Biochemist: The target is a sugar phosphate isomerase from Bacillota: MDIKEKIAVQLYSVRKEMERDLEGTFKKIHEIGFRYVQLDGMRGNNPAEVLRLLSKYELKVIGMHIKHDRFMTDLDCIIQEAYYFGCKTIFDKYIEEEDQTLAGYKATKEVLIRAVQRLNALGFRVGLHNPEYDFNALIAGRRVMDFITDPVNGICIYAEPDTYWIRAAGHDEGEFIKRYSGRAPIVHMKDFVSGFALEDMDNNLVEIGQGEVDFRAIIDWGEANGVEYYCIEQDRSKRDMFDTLKSSYSYLLNL

The starting nanobody, numbered sequentially, is: EVQLVESGGGLVQPGGSLRLSCAASGFEIGFYRMAWYRQAPGKGRELVAGILGDGRTDYADSVKGRFTISRDNAKNTLYLQMNSLRPEDTAVYYCAAIRYSYDDGGLRYHWGQGTLVTVSS

The two are predicted to dock like this:
Amino acid sequence: MDIKEKIAVQLYSVRKEMERDLEGTFKKIHEIGFRYVQLDGMRGNNPAEVLRLLSKYELKVIGMHIKHDRFMTDLDCIIQEAYYFGCKTIFDKYIEEEDQTLAGYKATKEVLIRAVQRLNALGFRVGLHNPEYDFNALIAGRRVMDFITDPVNGICIYAEPDTYWIRAAGHDEGEFIKRYSGRAPIVHMKDFVSGFALEDMDNNLVEIGQGEVDFRAIIDWGEANGVEYYCIEQDRSKRDMFDTLKSSYSYLLNL
Amino acid sequence: EVQLVESGGGLVQPGGSLRLSCAASGFEIGFYRMAWYRQAPGKGRELVAGILGDGRTDYADSVKGRFTISRDNAKNTLYLQMNSLRPEDTAVYYCAAIRYSYDDGGLRYHWGQGTLVTVSS
């Protein structure tokens, strides 16, 4: 299977660029070679204009990051947005700080279970992204992601593992992701270099290919274990973000 | 409101020991990456030791084998046991709670006020 048709970009990476120049951003994303994107909201742009420009620049939505609180209060609108953008794979993108407590994580699990129960009949996949808080806490000896995504009566909450956060937390990313076999349709591809303080993202978060993550191992596992997209995400860069994304895209393409 | 209050600093002779404490309020330390930083005169603030939710720790090379980070979640308190102290360990020591903010796209730190450790004969 051609890996080129599985390389995606998380539009969070170009959030600032989208706010300033939506069309110019999508044009550059297309020019780099991307055809698959994960949405992270509209970034202040009109949804109809976003949809029009996605079509114009041949960008298919393959996943959607959804603000955490919307699963509690806004599920009908989430459904309509998913139909509008033609994507039924949605993720709680980040559990808000006020909910990063034992009670908050338990409530999040219940909310996501209810969302799955309603949305499965509509063909949706509902998942959770694992950022740094997955590694900051244990709930009855278990990681936040594992506690929340444990199957309950056949209900599946999908995982979206992030190779940078896994490595930053001191785990072997190739071994760590195996726990999500068959449950990780999208993997966030992000690179890490050791030798800096864990909190020093300006120096330990690097372009794909400049760090220590074994992306060949991730892709080899993913192709055998149901990964549909390898989604590049870059939170920050010391240079032009489009140059960073181009370098990262080229690296994955030539593995 | 998140607050971190350090204590246990002081004057100690080379080779001595101190135990720093950081009392946290407004949040539960077991759900945060917790760390000790220090700032020596004329230098920037540097990581000394950190601890993750699963108990894994990391240390600056200069303190490995001499310093031990730990926490007591029931008391909501972070500790730094400092043994075999050297003059170069002289600094203001800061407790920190660290998290990533997706809305901000960066790290957010909660800092204590610091506690002075002076190692001299």

Structural biologist: All structures and binding effects here are computed, not measured.

Biochemist: The first round is F31H/G105W. Binder Phe31 rests against target Thr101, Leu102, Tyr105 and Ala137; Gly105's backbone hydrogen-bonds to target Arg236. Tighter or looser predicted binding?

Structural biologist: Much looser, with no reliable pose. Either edit could be responsible. The start remains the incumbent, the design each round builds on.

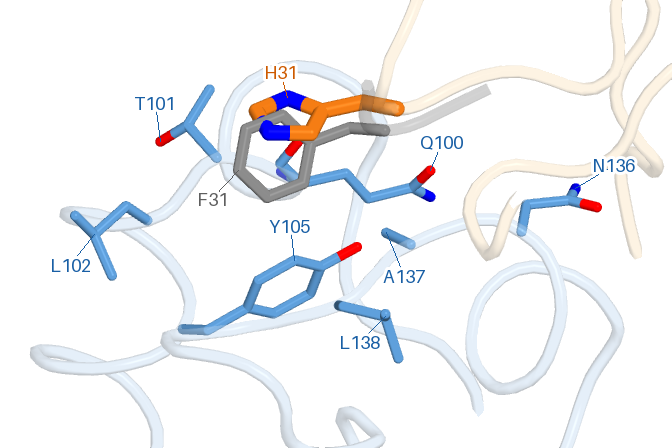
F31H, old side chain gray and new orange, with target Thr101, Leu102 and Tyr105 in blue. These views use one predicted model apiece and draw its polar contacts as dashes; the description keeps to bonds found in a majority of the models.

Biochemist: Does D54F/D103N/G105F hurt predicted binding? Asp54 contacts target Leu138 and salt-bridges Arg143, Asp103 has no steady partner, and Gly105 holds target Arg236.

Structural biologist: Yes, badly, and no dependable pose emerges. Bulk at 105 is again a suspect, as is losing the salt bridge.

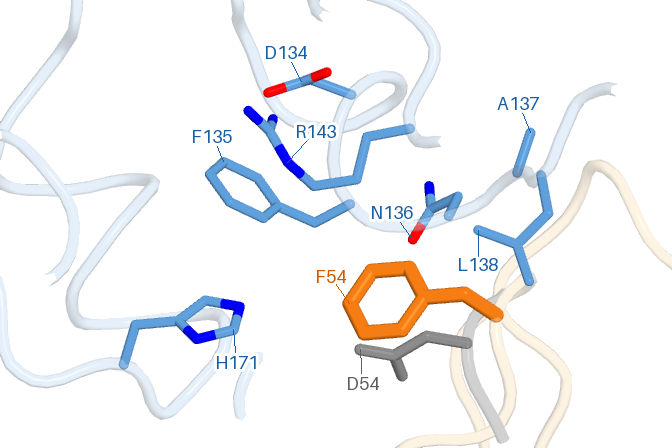
D54F beside target Leu138 and Arg143.

Biochemist: Gly30 grazes target Asn136, Ala137 and Leu138. Is G30R a weaker or stronger predicted partner?

Structural biologist: Apparently neither, so glycine stays. Arginine only brushes target Leu102, Asn136 and Ala137, suggesting a peripheral position, though binder Arg33 loses its salt bridge to target Glu199.

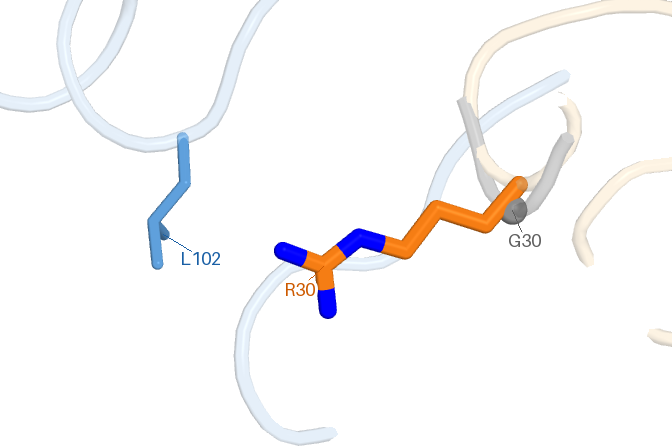
G30R beside target Leu102.

Biochemist: In CDR3, Arg99 lies against target Glu97 and salt-bridges it. Does R99H tighten or loosen the modelled complex?

Structural biologist: It tightens it, and is kept. His99 still contacts Glu97 without the bridge, and binder Tyr32 now packs there too. Perhaps the shorter side chain lets its neighbour settle.

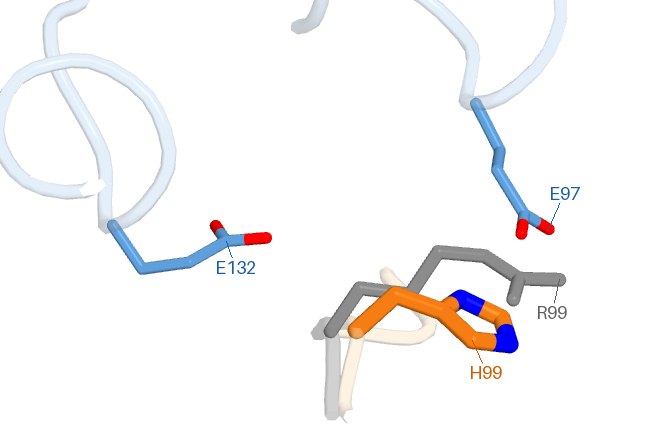
R99H beside target Glu97 and Glu132.

Biochemist: Leu107 contacts target Glu199 and Met201, while Tyr109 skims that glutamate. Tighter or looser predicted binding after L107V/Y109I?

Structural biologist: Tighter; both carry forward. Val107 keeps Met201, and Ile109 still skims Glu199. Binder Tyr37, Leu52 and Arg108 gain contacts with target Glu199, Leu198 and Glu97 respectively, which may outweigh hydrogen bonds lost by binder Tyr32 and Tyr100.

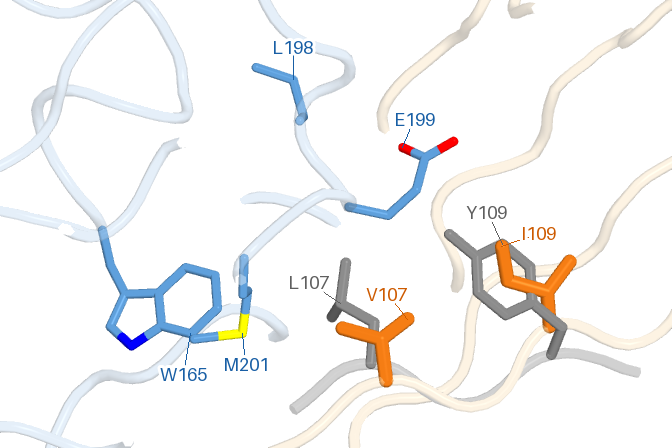
L107V/Y109I beside target Glu199 and Met201.

Biochemist: Phe31 occupies the target's Leu102 patch, Tyr32 brushes target Glu97, Gln100 and Asn136, and Gly105's backbone bonds to target Tyr12 and Arg236. Before I order F31E/Y32L/G105L, is it expected to hurt binding?

Structural biologist: Yes, severely, leaving no trustworthy pose. A charge in that largely nonpolar patch could be costly, as could crowding at 105.

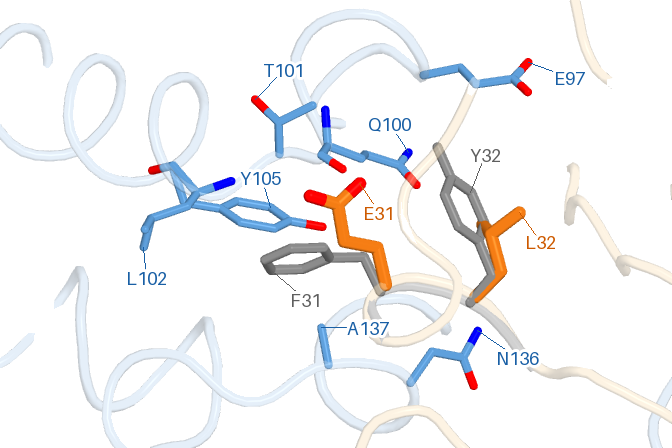
F31E/Y32L overlaid on the incumbent's pose, near target Glu97, Leu102 and Tyr105.

Biochemist: Gly53 in CDR2 hydrogen-bonds to target Asn136, backbone to backbone. Is G53D a weaker or stronger predicted partner?

Structural biologist: Far weaker, it appears, with no convincing placement. Backbones this close probably leave no room for a side chain.

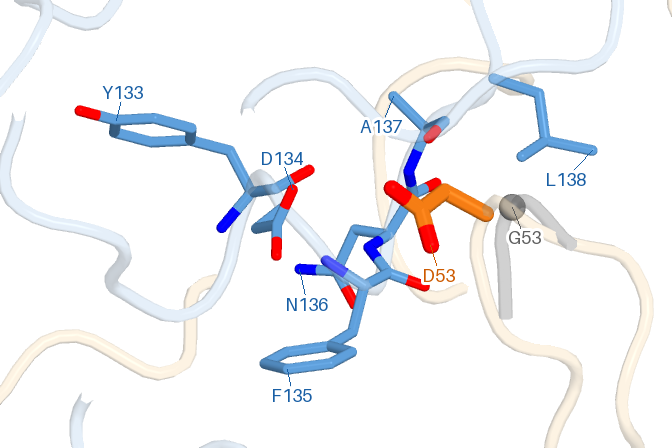
G53D overlaid on the incumbent's pose, near target Phe135 and Asn136.

Biochemist: Does G53R, at that same backbone contact, tighten or loosen the modelled complex?

Structural biologist: It loosens it greatly, again without a reliable pose. Both charges fail, which points to size or glycine's backbone flexibility.

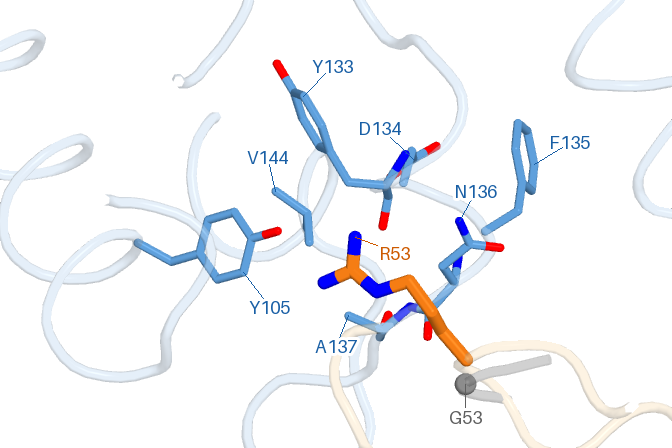
G53R overlaid on the incumbent's pose, near target Tyr133 and Asn136.

Biochemist: Tyr32 lightly touches target Glu97, Gln100 and Asn136, Asp54 meets target Leu138 and Arg143, and Ser101 lacks steady contacts. Tighter or looser predicted binding after Y32H/D54E/S101R?

Structural biologist: Tighter, giving a new incumbent. Glu54 keeps the Arg143 bridge and hydrogen-bonds to target His171 and Phe135's backbone. His32 stays marginal and Arg101 finds no steady partner. Glutamate's reach may help, but its contribution isn't isolated.

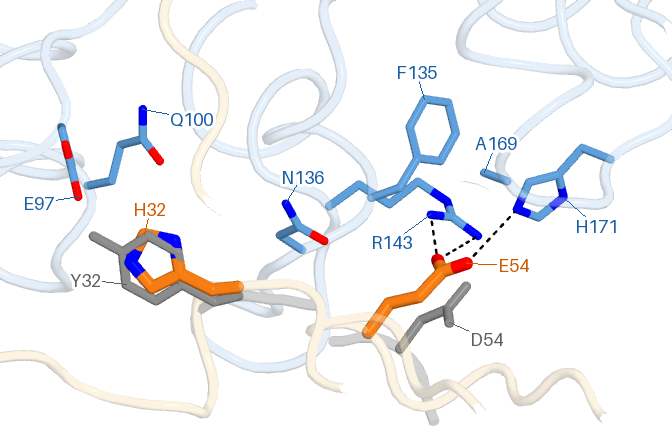
Y32H/D54E beside target Glu97, Phe135, Arg143 and His171.

Biochemist: Gly30 grazes target Asn136, Ile98 contacts target Glu199, and Tyr102 nestles against target Tyr12, Lys93 and Tyr94, hydrogen-bonding to Tyr12 and His65. Does G30N/I98L/Y102W hurt predicted binding?

Structural biologist: Yes, it suffers greatly. Asn30 and Leu98 behave much like their predecessors, but Trp102 retains only Tyr94. The larger ring, lacking a hydroxyl, probably fits this polar pocket poorly.

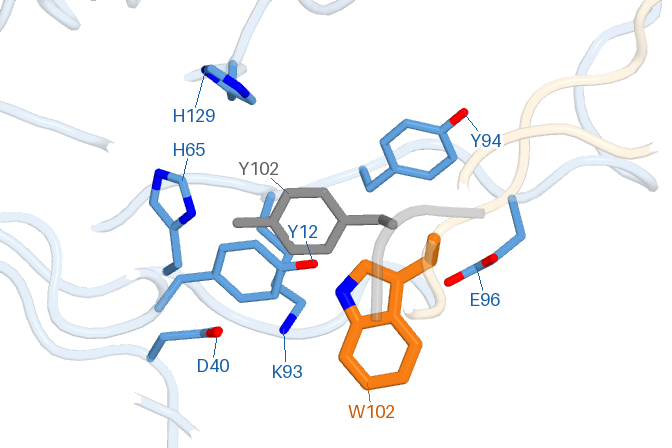
Y102W beside target Tyr12, His65, Lys93 and Tyr94.

Biochemist: Met34 has no steady contact, Glu54 engages target Phe135, Arg143 and His171, and Asp103 bridges target Arg43 and Lys93 close to Asp40. Is M34T/E54D/D103E a weaker or stronger predicted partner?

Structural biologist: Stronger, it appears, and all three stay. Asp54 contacts target Asn136, Leu138 and Arg143; Thr34 remains unengaged. Glu103 merely brushes target Tyr94, giving up its bridges but escaping Asp40's like charge, which may contribute.

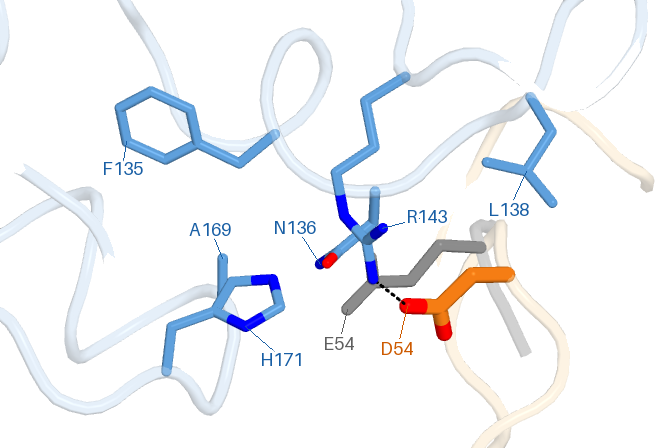
E54D beside target Asn136, Leu138 and Arg143.

Biochemist: Gly106 skims target Trp165 and Arg236. Does G106L tighten or loosen the modelled complex?

Structural biologist: It loosens it sharply. Leucine only grazes Arg236, while binder His32, Arg33 and Asp54 lose packing. Other contacts form, so the bulk may be shifting the whole nanobody.

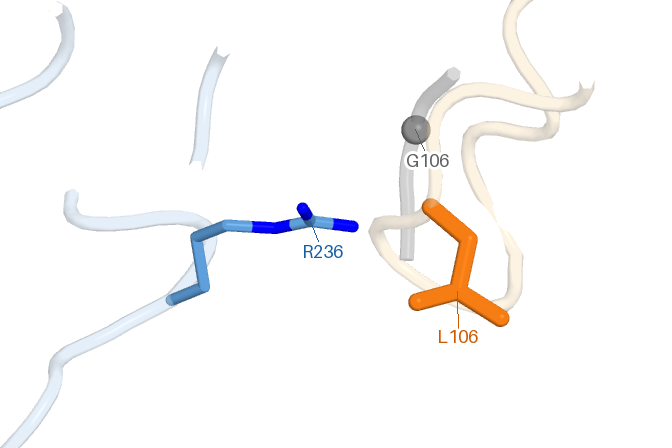
G106L near target Arg236, with the incumbent overlaid on the variant's pose.

Biochemist: His32 contacts target Gln100, Arg33 lies along target Leu198 and salt-bridges Glu199, and Gly53 brushes target Asn136. Tighter or looser predicted binding after H32T/R33M/G53E?

Structural biologist: Much looser, with no credible pose. Replacing Gly53 could suffice, judging from earlier rounds, though methionine also cannot form the salt bridge.

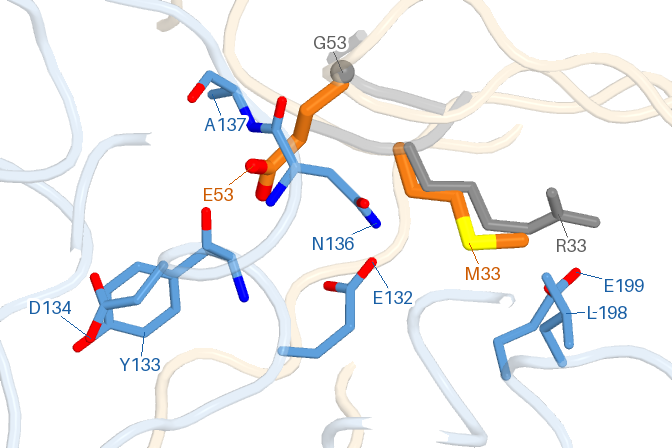
R33M/G53E overlaid on the incumbent's pose, near target Asn136, Leu198 and Glu199.

Biochemist: His99 hydrogen-bonds to target Glu97, Arg108 salt-bridges it, and Val107 contacts target Trp165 and Met201. Is H99R/V107L/R108Y expected to hurt binding?

Structural biologist: Yes, greatly. Tyr108 hardly reaches Glu97, yet Arg99 bridges it and Leu107 adds target Glu199. The contacts don't readily explain so large a drop.

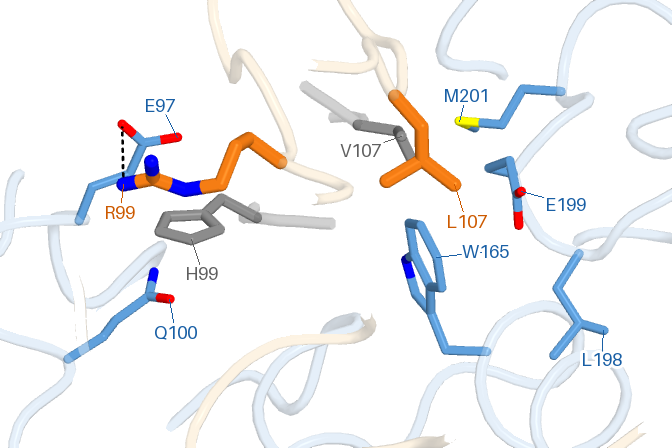
H99R/V107L beside target Glu97, Trp165 and Met201.

Biochemist: Phe31 covers target Thr101, Leu102, Tyr105, Ala137 and Ile139, Arg33 bridges target Glu199, and Leu52 contacts target Leu198. Is F31L/R33H/L52Y a weaker or stronger predicted partner?

Structural biologist: Far weaker, it appears. Leu31 keeps only Thr101 and Ala137, His33 loses the bridge, and Tyr52 moves to target Asn136 and Ala169. Reduced packing and the lost charge pair probably both matter.

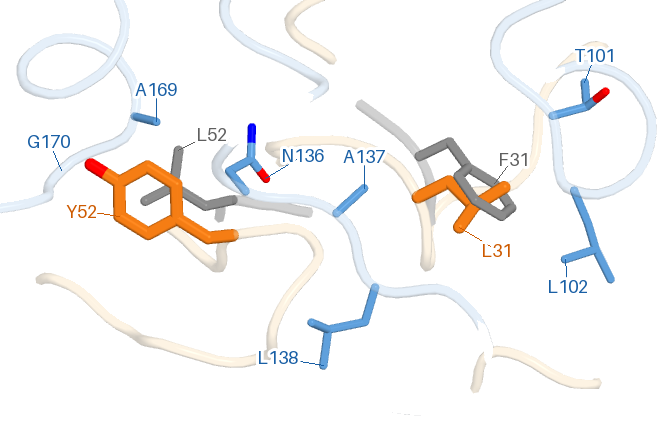
F31L/L52Y beside target Thr101, Asn136, Ala137 and Ala169.

Biochemist: Which design comes out best?

Structural biologist: The one carrying Y32H/M34T/R99H/S101R/D103E/L107V/Y109I, predicted to bind far better than the start: EVQLVESGGGLVQPGGSLRLSCAASGFEIGFHRTAWYRQAPGKGRELVAGILGDGRTDYADSVKGRFTISRDNAKNTLYLQMNSLRPEDTAVYYCAAIHYRYEDGGVRIHWGQGTLVTVSS

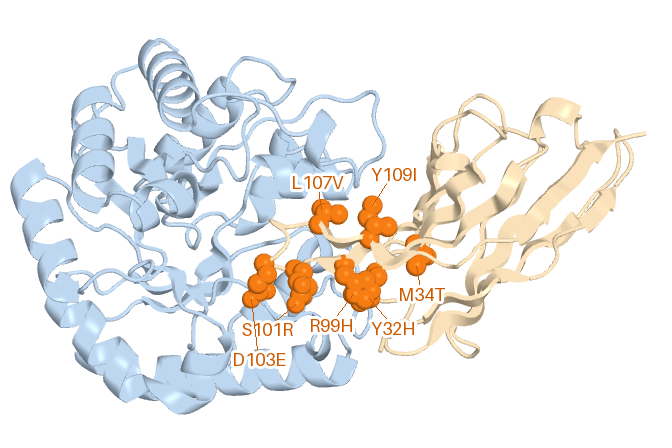
The final complex, target pale blue and binder pale orange, with side chains changed from the start as orange spheres.

Biochemist: What does this target want from a binder?

Structural biologist: The predictions favor aromatic anchors: Phe31 on the target's Leu102 patch, Tyr102 beside target Tyr12 and Lys93, and the never-varied Tyr100 against target Tyr94 and Trp165. They favor complementary polar partners: Arg33 for target Glu199, an acid at 54 for target Arg143, and His99, Arg101 and Arg108 around target Glu97. A compact valine at 107 appears to suit target Met201.

They disfavor replacing binder Gly53 or adding bulk at Gly106, and probably at Gly105. Shrinking Phe31, enlarging Tyr102 and neutralizing Arg33 also look risky, although those edits, like the ones at 105, only ever appear alongside others.